The target is large ribosomal subunit protein bL9 from Spiroplasma. Its site combines a helix bearing aromatic side chains with a neighbouring strand and nearby loops.

Target sequence: MKVILLNEVKNLGKINQVVEVSDGYAKNYLFPNKLAVSATEDALKVNKKIKADEKEMALEKIKYYQSIKSDLEKLTLEFYLNSKDGKVANAISAKQICAYLHFNFGIELDKHKFVNFKPIKALGTTEVTVKLYSDVLAKFKIKVSEK

Starting minibinder, 94 residues: MEEKLKKLKEEIREYIEVYGSDPESEETKKKYMEIVKKLREITDELDLTDEQKEKIKKELRKAEEAAENGEDGDGVMIELLIKTKKLIMEFLAQ

Predicted complex (target, then binder):
């Protein structure tokens, strides 16, 4: 019989997944333990609506982060480092870049969203990549000048 | 008042861009404390309730303590400035 999972069940499936199981397994284990419900016509309609709402929410998040990506990709963030005898003593950190974006544009990024980031210790322009959401990647420029 | 807030915004931006890479220098600490002092002066001048002003001043005390203790390992000083300005703007929008 078909059942809709209410929780993740090891070796069977995840929450809200519709799976085929033996009648005995459903009636003697899954239903008594509230791990699944019978896939009735009404239950399937509710489940389909839940999945559609989740998909709609994910699409709206993608649109939001694509807008942020568009804004970021137009930017060149300017930072300054001290140099001594042609050597740079400090570095531009991911945290400092996040603070810049937060303060100037209200864009809240976690420093862990940077892809393969290394602190910037060189003068000139560097490109950085952030993973904003799912498959939404943004590349923007950091210009470092001498104080 | 609006001109003071605009100038303060530019000073915080400058702090992030110019001073944020060298948080331990005396120049950086001096600039930070100048910004904190201006935030405090602006807070006293704003038409806010005593409760709202006290919430802002609580954040300013944290910012002063972070500078005195040398607590900038995780960008604490920068985040305190941003949080304090954000709190001011939230109260002004009410």
């Amino acid at each position: 019989m078909k059942v809709i999972l209410l929780n993740e069940v090891k070796n069977l499936g995840k929450i809200n997944q519709v799976v085929e199981v033996s009648d005995g397994y459903a009636k003697n284990y899954l239903f008594p333990n509230k791990l699944a419900v019978s896939a009735t016509e009404d239950a399937l309609k509710v489940n389909k609506k839940i999945k559609a709402d989740e998909k709609e929410m994910a699409l709206e998040k993608i649109k939001y982060y694509q807008s942020i990506k568009s804004d970021l990709e137009k930017l060149t963030l300017e930072f300054y480092l001290n140099s001594k005898d042609g050597k740079v003593a400090n570095a531009i950190s991911a945290k400092q870049i996040c603070a810049y974006l937060h303060f100037n544009f209200g864009i809240e990024l976690d420093k862990h969203k940077f892809v393969n980031f290394k602190p910037i210790k060189a003068l000139g322009t560097t490109e950085v990549t952030v993973k904003l959401y799912s498959d939404v990647l943004a590349k923007f420029k950091i210009k470092v000048s001498e104080k | 008042m609006e001109e003071k807030l605009k100038k303060l915004k530019e000073e915080i931006r400058e702090y992030i861009e110019v001073y944020g890479s060298d948080p331990e220098s005396e120049e950086t600490k001096k600039k930070y404390m100048e910004i904190v002092k201006k935030l405090r002066e602006i807070t006293d001048e704003l038409d806010l309730t005593d409760e709202q002003k006290e919430k802002i001043k609580k954040e300013l005390r944290k910012a002063e303590e972070a500078a005195e203790n040398g607590e900038d390992g995780d960008g604490v000083m920068i985040e305190l400035l941003i949080k304090t300005k954000k709190l001011i703007m939230e109260f002004l929008a009410q």

Binder helix 1 lies across target Y100 and F103 and reaches the strand at Y80, while helix 4 meets target A99, H102 and F103. Every structure here, and every gain, loss or tie, is computed rather than measured. Each design is made from, and compared with, the best so far: the incumbent.

If E17R+K86E is applied to the starting binder, predicted binding goes up. R17 keeps the backbone hydrogen bond to target Y80 and adds a salt bridge to target E78, which glutamate could not make. E86 trades a salt bridge with target E108 for a hydrogen bond to H102. Either substitution could be responsible, and both carry forward.

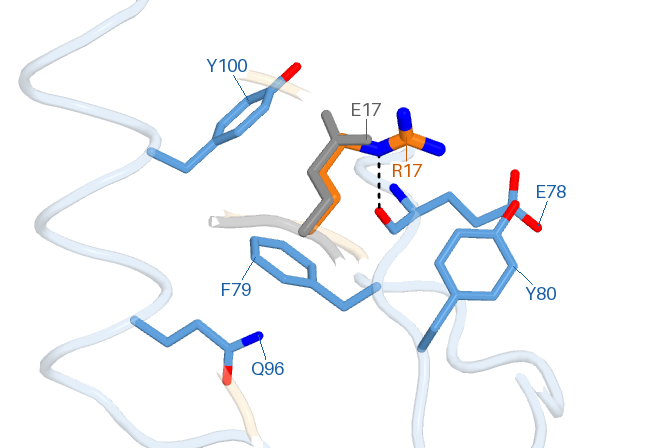
E17R beside target E78, Y80 and Y100, with the old side chain gray, the new one orange and target residues blue. Only one of the repeated predictions is pictured each time, with dashes for its possible hydrogen bonds; the discussion ignores those that don't recur across predictions.

Now, when it comes to V18S+I82V, modelled binding gets worse. In helix 4, I82 touches target A99, H102 and F103, but the shorter valine reaches only F103. S18 stays against target Y80, while R17 loses its bonds to target E78. Thinner hydrophobic packing is one plausible cause.

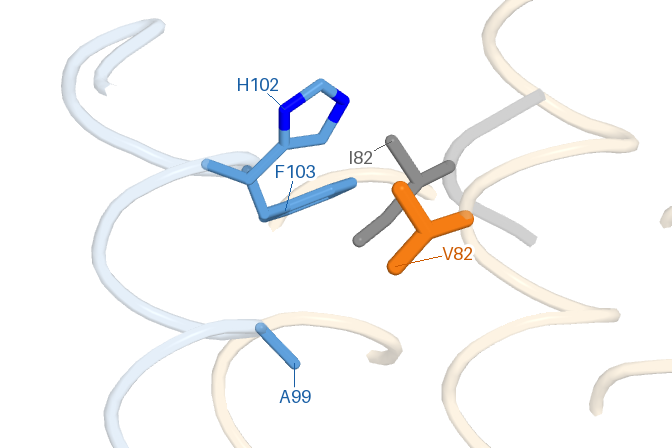
I82V with target A99, H102 and F103.

The model suggests that K9R+E27Q leaves affinity about where it was. R9 still rests on target F103 and adds a hydrogen bond to its backbone, while neutral Q27 in helix 2 gives up a salt bridge to target K147. The effects may cancel or both be small, and the incumbent stays.

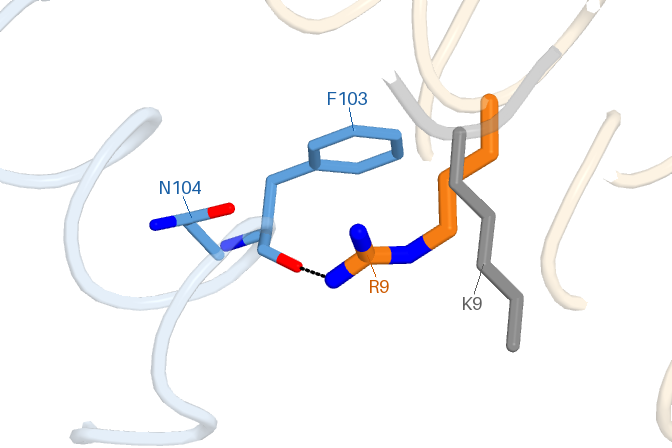
K9R near target F103 and N104.

Compared with the incumbent, the design carrying R17Y+I78M shows a loss of predicted affinity. Y17 keeps the backbone bond to target Y80 but loses arginine's contacts with E78 and Y100, and binder R13 comes away from target Y100 and N104. M78 in helix 4 gains packing against target Q96 and A99, apparently too little to compensate.

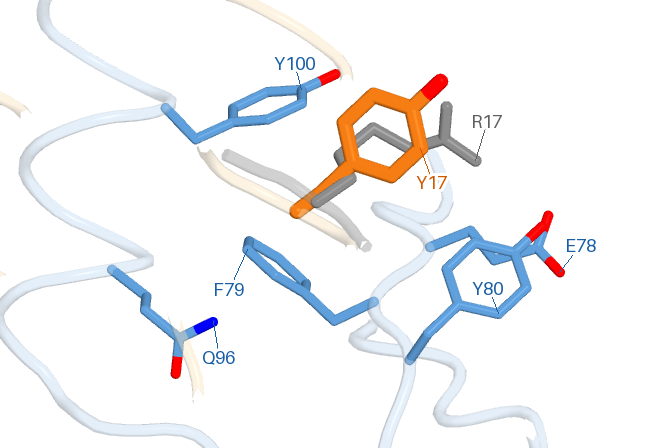
R17Y with target E78, Y80 and Y100.

In silico, V18M+D74Y should lower affinity sharply. In the incumbent, V18 sits against target Y80 and K147, and loop residue D74 makes a backbone hydrogen bond with target K95. The larger side chains may not fit, but the variant cannot be placed reliably, so its contacts are unknown.

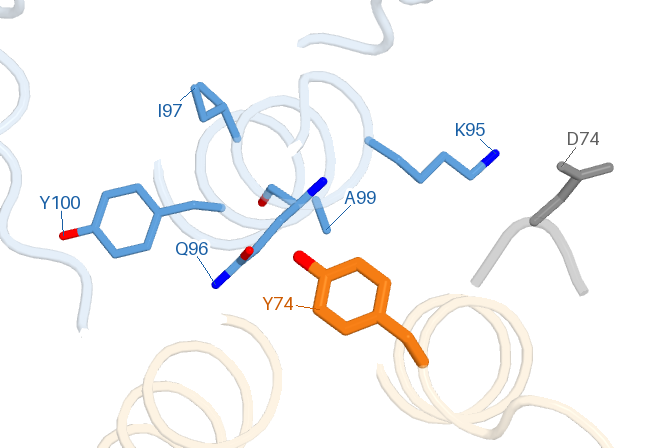
D74Y laid onto the earlier design's pose, near target K95, Q96 and A99.

For R13L+V18E, the computed verdict is beneficial. L13 gives up a hydrogen bond to target N104 but still touches Y100, F103 and N104, a largely aromatic patch that plausibly suits leucine. E18 stays against target Y80 and has a backbone hydrogen bond with K147, whose positive charge may favor an acidic neighbour. Both helix 1 substitutions join the incumbent, their separate effects unknown.

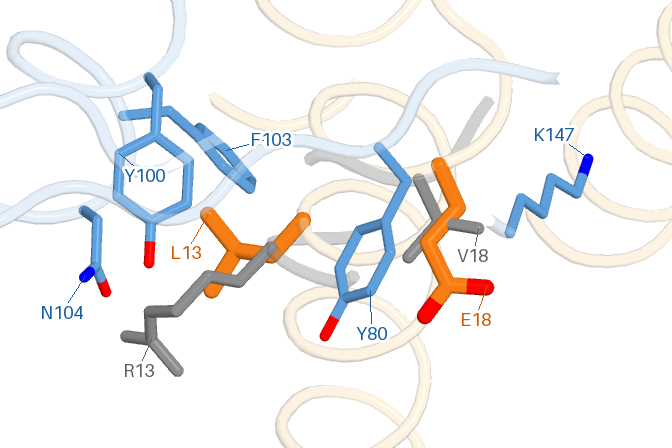
R13L+V18E with target Y80, Y100, F103, N104 and K147.

Apply K85F alone, and predicted binding rises. Both side chains reach from helix 4 to target F103, but a phenyl ring probably makes a better nonpolar partner than a flexible, charged lysine. Binder K9 also gains a hydrogen bond to the backbone of target F103. Here the credit belongs to a single substitution, which is kept.

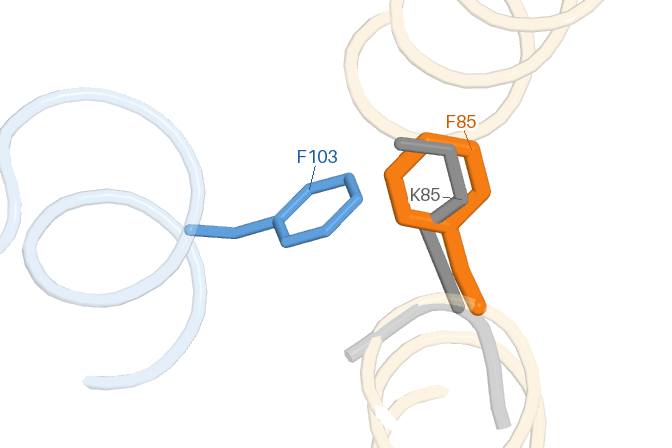
K85F next to target F103.

With L13K+I16S, modelled binding gets far worse, and no dependable bound structure emerges. In the incumbent, L13 and I16 both cover target Y100 and F103. Replacing them with a charge and a small polar group probably strips helix 1 of much of its hydrophobic grip.

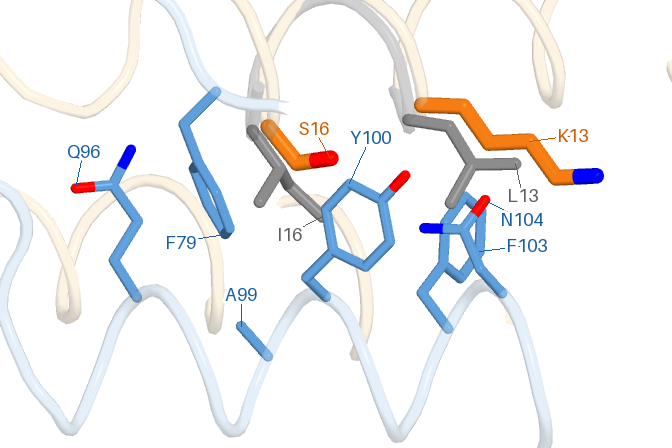
L13K+I16S with target Q96, Y100, F103 and N104.

The model puts the affinity of D22G+I82L far below the incumbent's. G22 loses the loop's hydrogen bond and packing with target N90, and glycine may also loosen the loop. L82 touches target A99 and F103 just as isoleucine does, although it branches differently. Elsewhere, binder E18 loses its bond to target K147, while R17 regains a salt bridge to target E78 that the incumbent by now lacks. These mixed changes do not explain so large a drop.

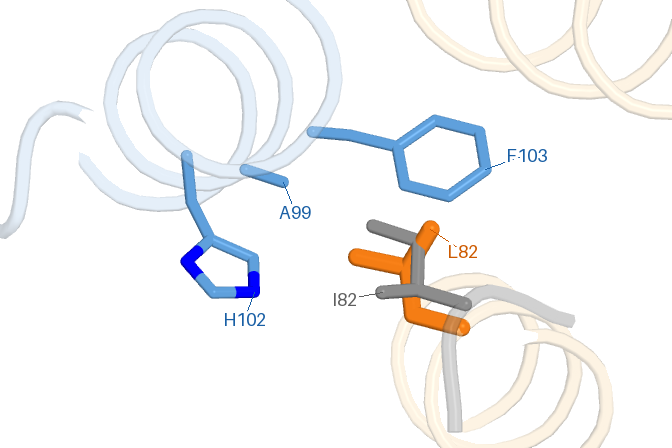
I82L beside target A99, H102 and F103.

Against the incumbent, R17L+S21L shows lower computed affinity. L17 retains contact with target F79, Y80 and Y100. In the loop, L21 exchanges serine's hydrogen bond to the target Y80 backbone for contacts with Y80, L81, N82, N90 and K147. Broader contact does not secure a gain, perhaps because this exposed backbone prefers a polar partner.

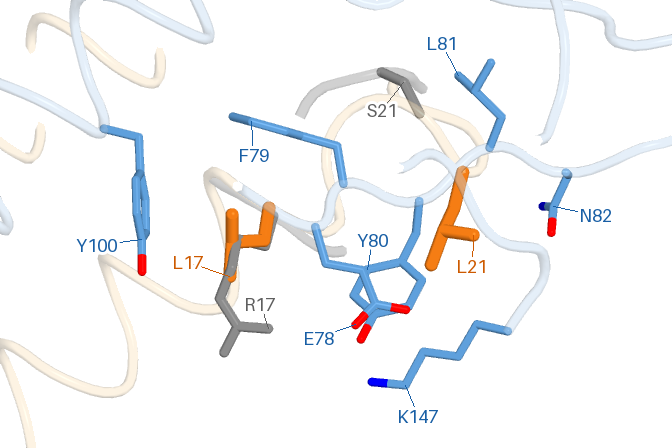
R17L+S21L near target Y80, L81, N82 and Y100, with the old binder laid onto the new pose.

By the calculation, Y19G+S21L should lower affinity. G19 loses tyrosine's contact with target K147 and may destabilize the end of helix 1, while binder E27 loses its salt bridge to that lysine. This time L21 only grazes target Q96. Both S21L designs forfeit the serine hydrogen bond, which hints at its value without isolating it.

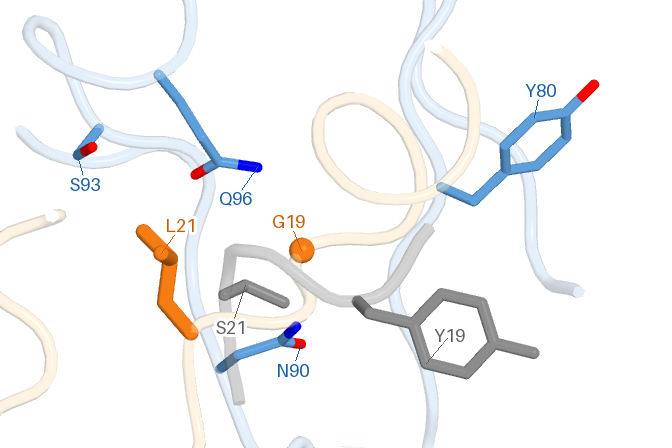
Y19G+S21L near target Y80, N90 and Q96, with the old binder laid onto the new pose.

On I16K+I78S, the predicted verdict is strongly detrimental. The incumbent's I16 nestles against target Y100 and F103, whereas I78 only brushes target Q96 and A99. The variant has no trustworthy placement, so blaming a charge on the aromatic patch is an inference, and S78 could also weaken the binder's own fold.

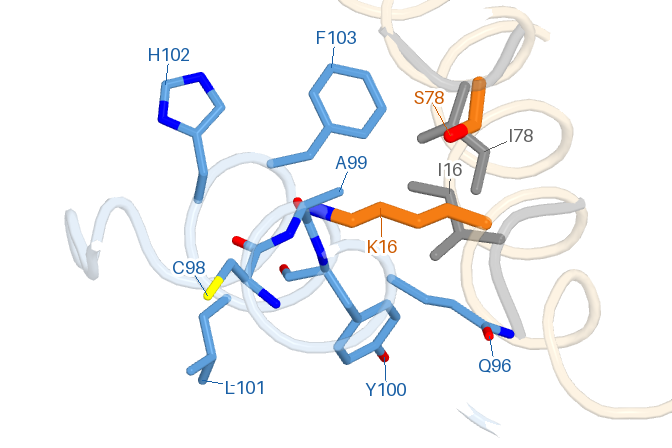
I16K+I78S laid onto the earlier design's pose, with target Q96, A99, Y100 and F103.

If L13Y+E18W is applied, expected binding falls steeply. Y13 keeps leucine's partners and adds a hydrogen bond to target Y100, and W18 lies against target Y80 and K147. However, binder K9 loses its bond to target F103, and Y19 and E27 both lose target K147. The bulky rings may be displacing their neighbours.

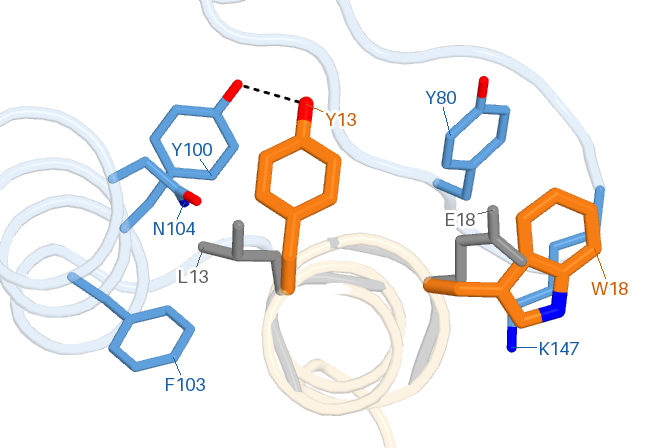
L13Y+E18W with target Y80, Y100, F103 and K147.

As for D22E+E27D, modelled binding stays roughly level. The longer E22 moves its hydrogen bond from target N90 to N82 while touching both. The shorter D27 no longer reaches target K147, suggesting that this salt bridge is dispensable or compensated. Neither substitution is kept.

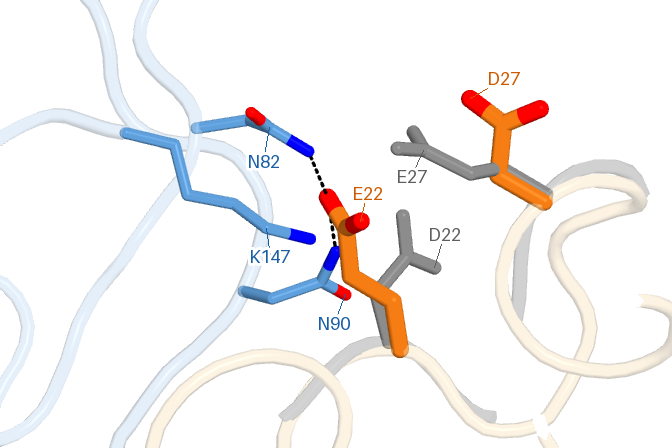
D22E+E27D with target N82, N90 and K147.

The model suggests that Y32H leaves affinity essentially unchanged. Neither side chain at this helix 2 position makes lasting contact with the target, which probably explains the tie, and the incumbent stands.

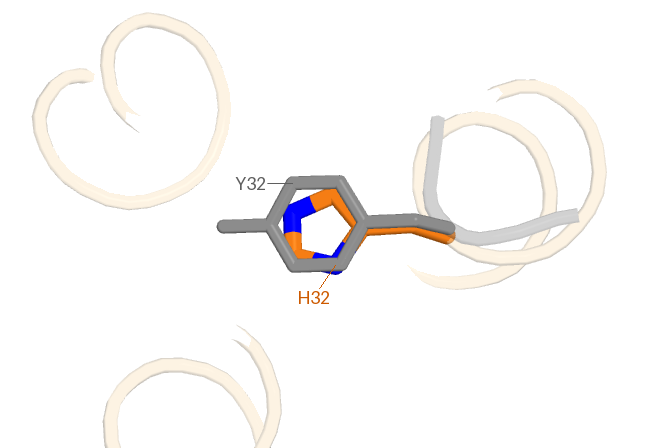
Y32H, with no target residue close enough to be drawn.

The best design overall carries R13L+E17R+V18E+K85F+K86E and is predicted to bind far better than the start, with a confidently modelled interface.

Its sequence: MEEKLKKLKEEILEYIREYGSDPESEETKKKYMEIVKKLREITDELDLTDEQKEKIKKELRKAEEAAENGEDGDGVMIELLIKTFELIMEFLAQ

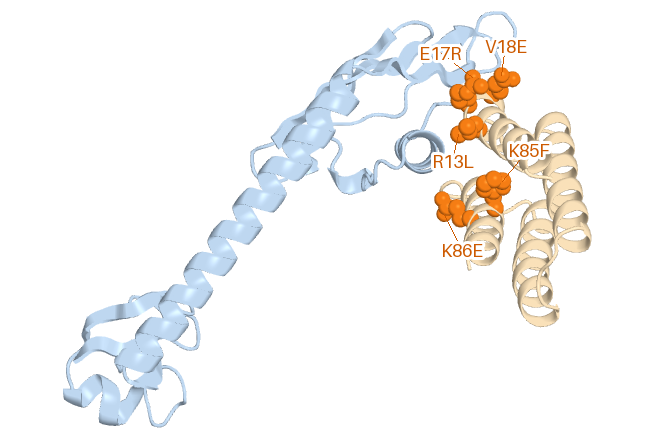
The whole final complex, with the target pale blue, the binder pale orange and side chains that differ from the start as orange spheres.

So what does this target want? The predictions favor a fitted hydrophobic surface over target A99, Y100 and F103, supplied by binder I12, L13, I16, I82 and F85. The aromatic ring at 85 has the cleanest support, since the other gains come from paired substitutions. Around that core, they favor polar binder residues: R17 pairing its backbone with target Y80, E18 near target K147, a small hydrogen-bonding serine at 21, aspartate or glutamate at 22 facing the target loop, and E86 beside target H102. Binder positions 9, 27 and 32 appear tolerant of the substitutions tried.

With the same caution about pairs, the predictions argue against lysine or tyrosine at binder position 13, polar or charged residues at 16, tyrosine or leucine at 17, and serine or large hydrophobics at 18. They also disfavor designs with glycine at 19 or 22, leucine at 21, tyrosine at 74, or even conservative replacements of I82. Fit and matching chemistry seem to matter more here than simply adding contacts.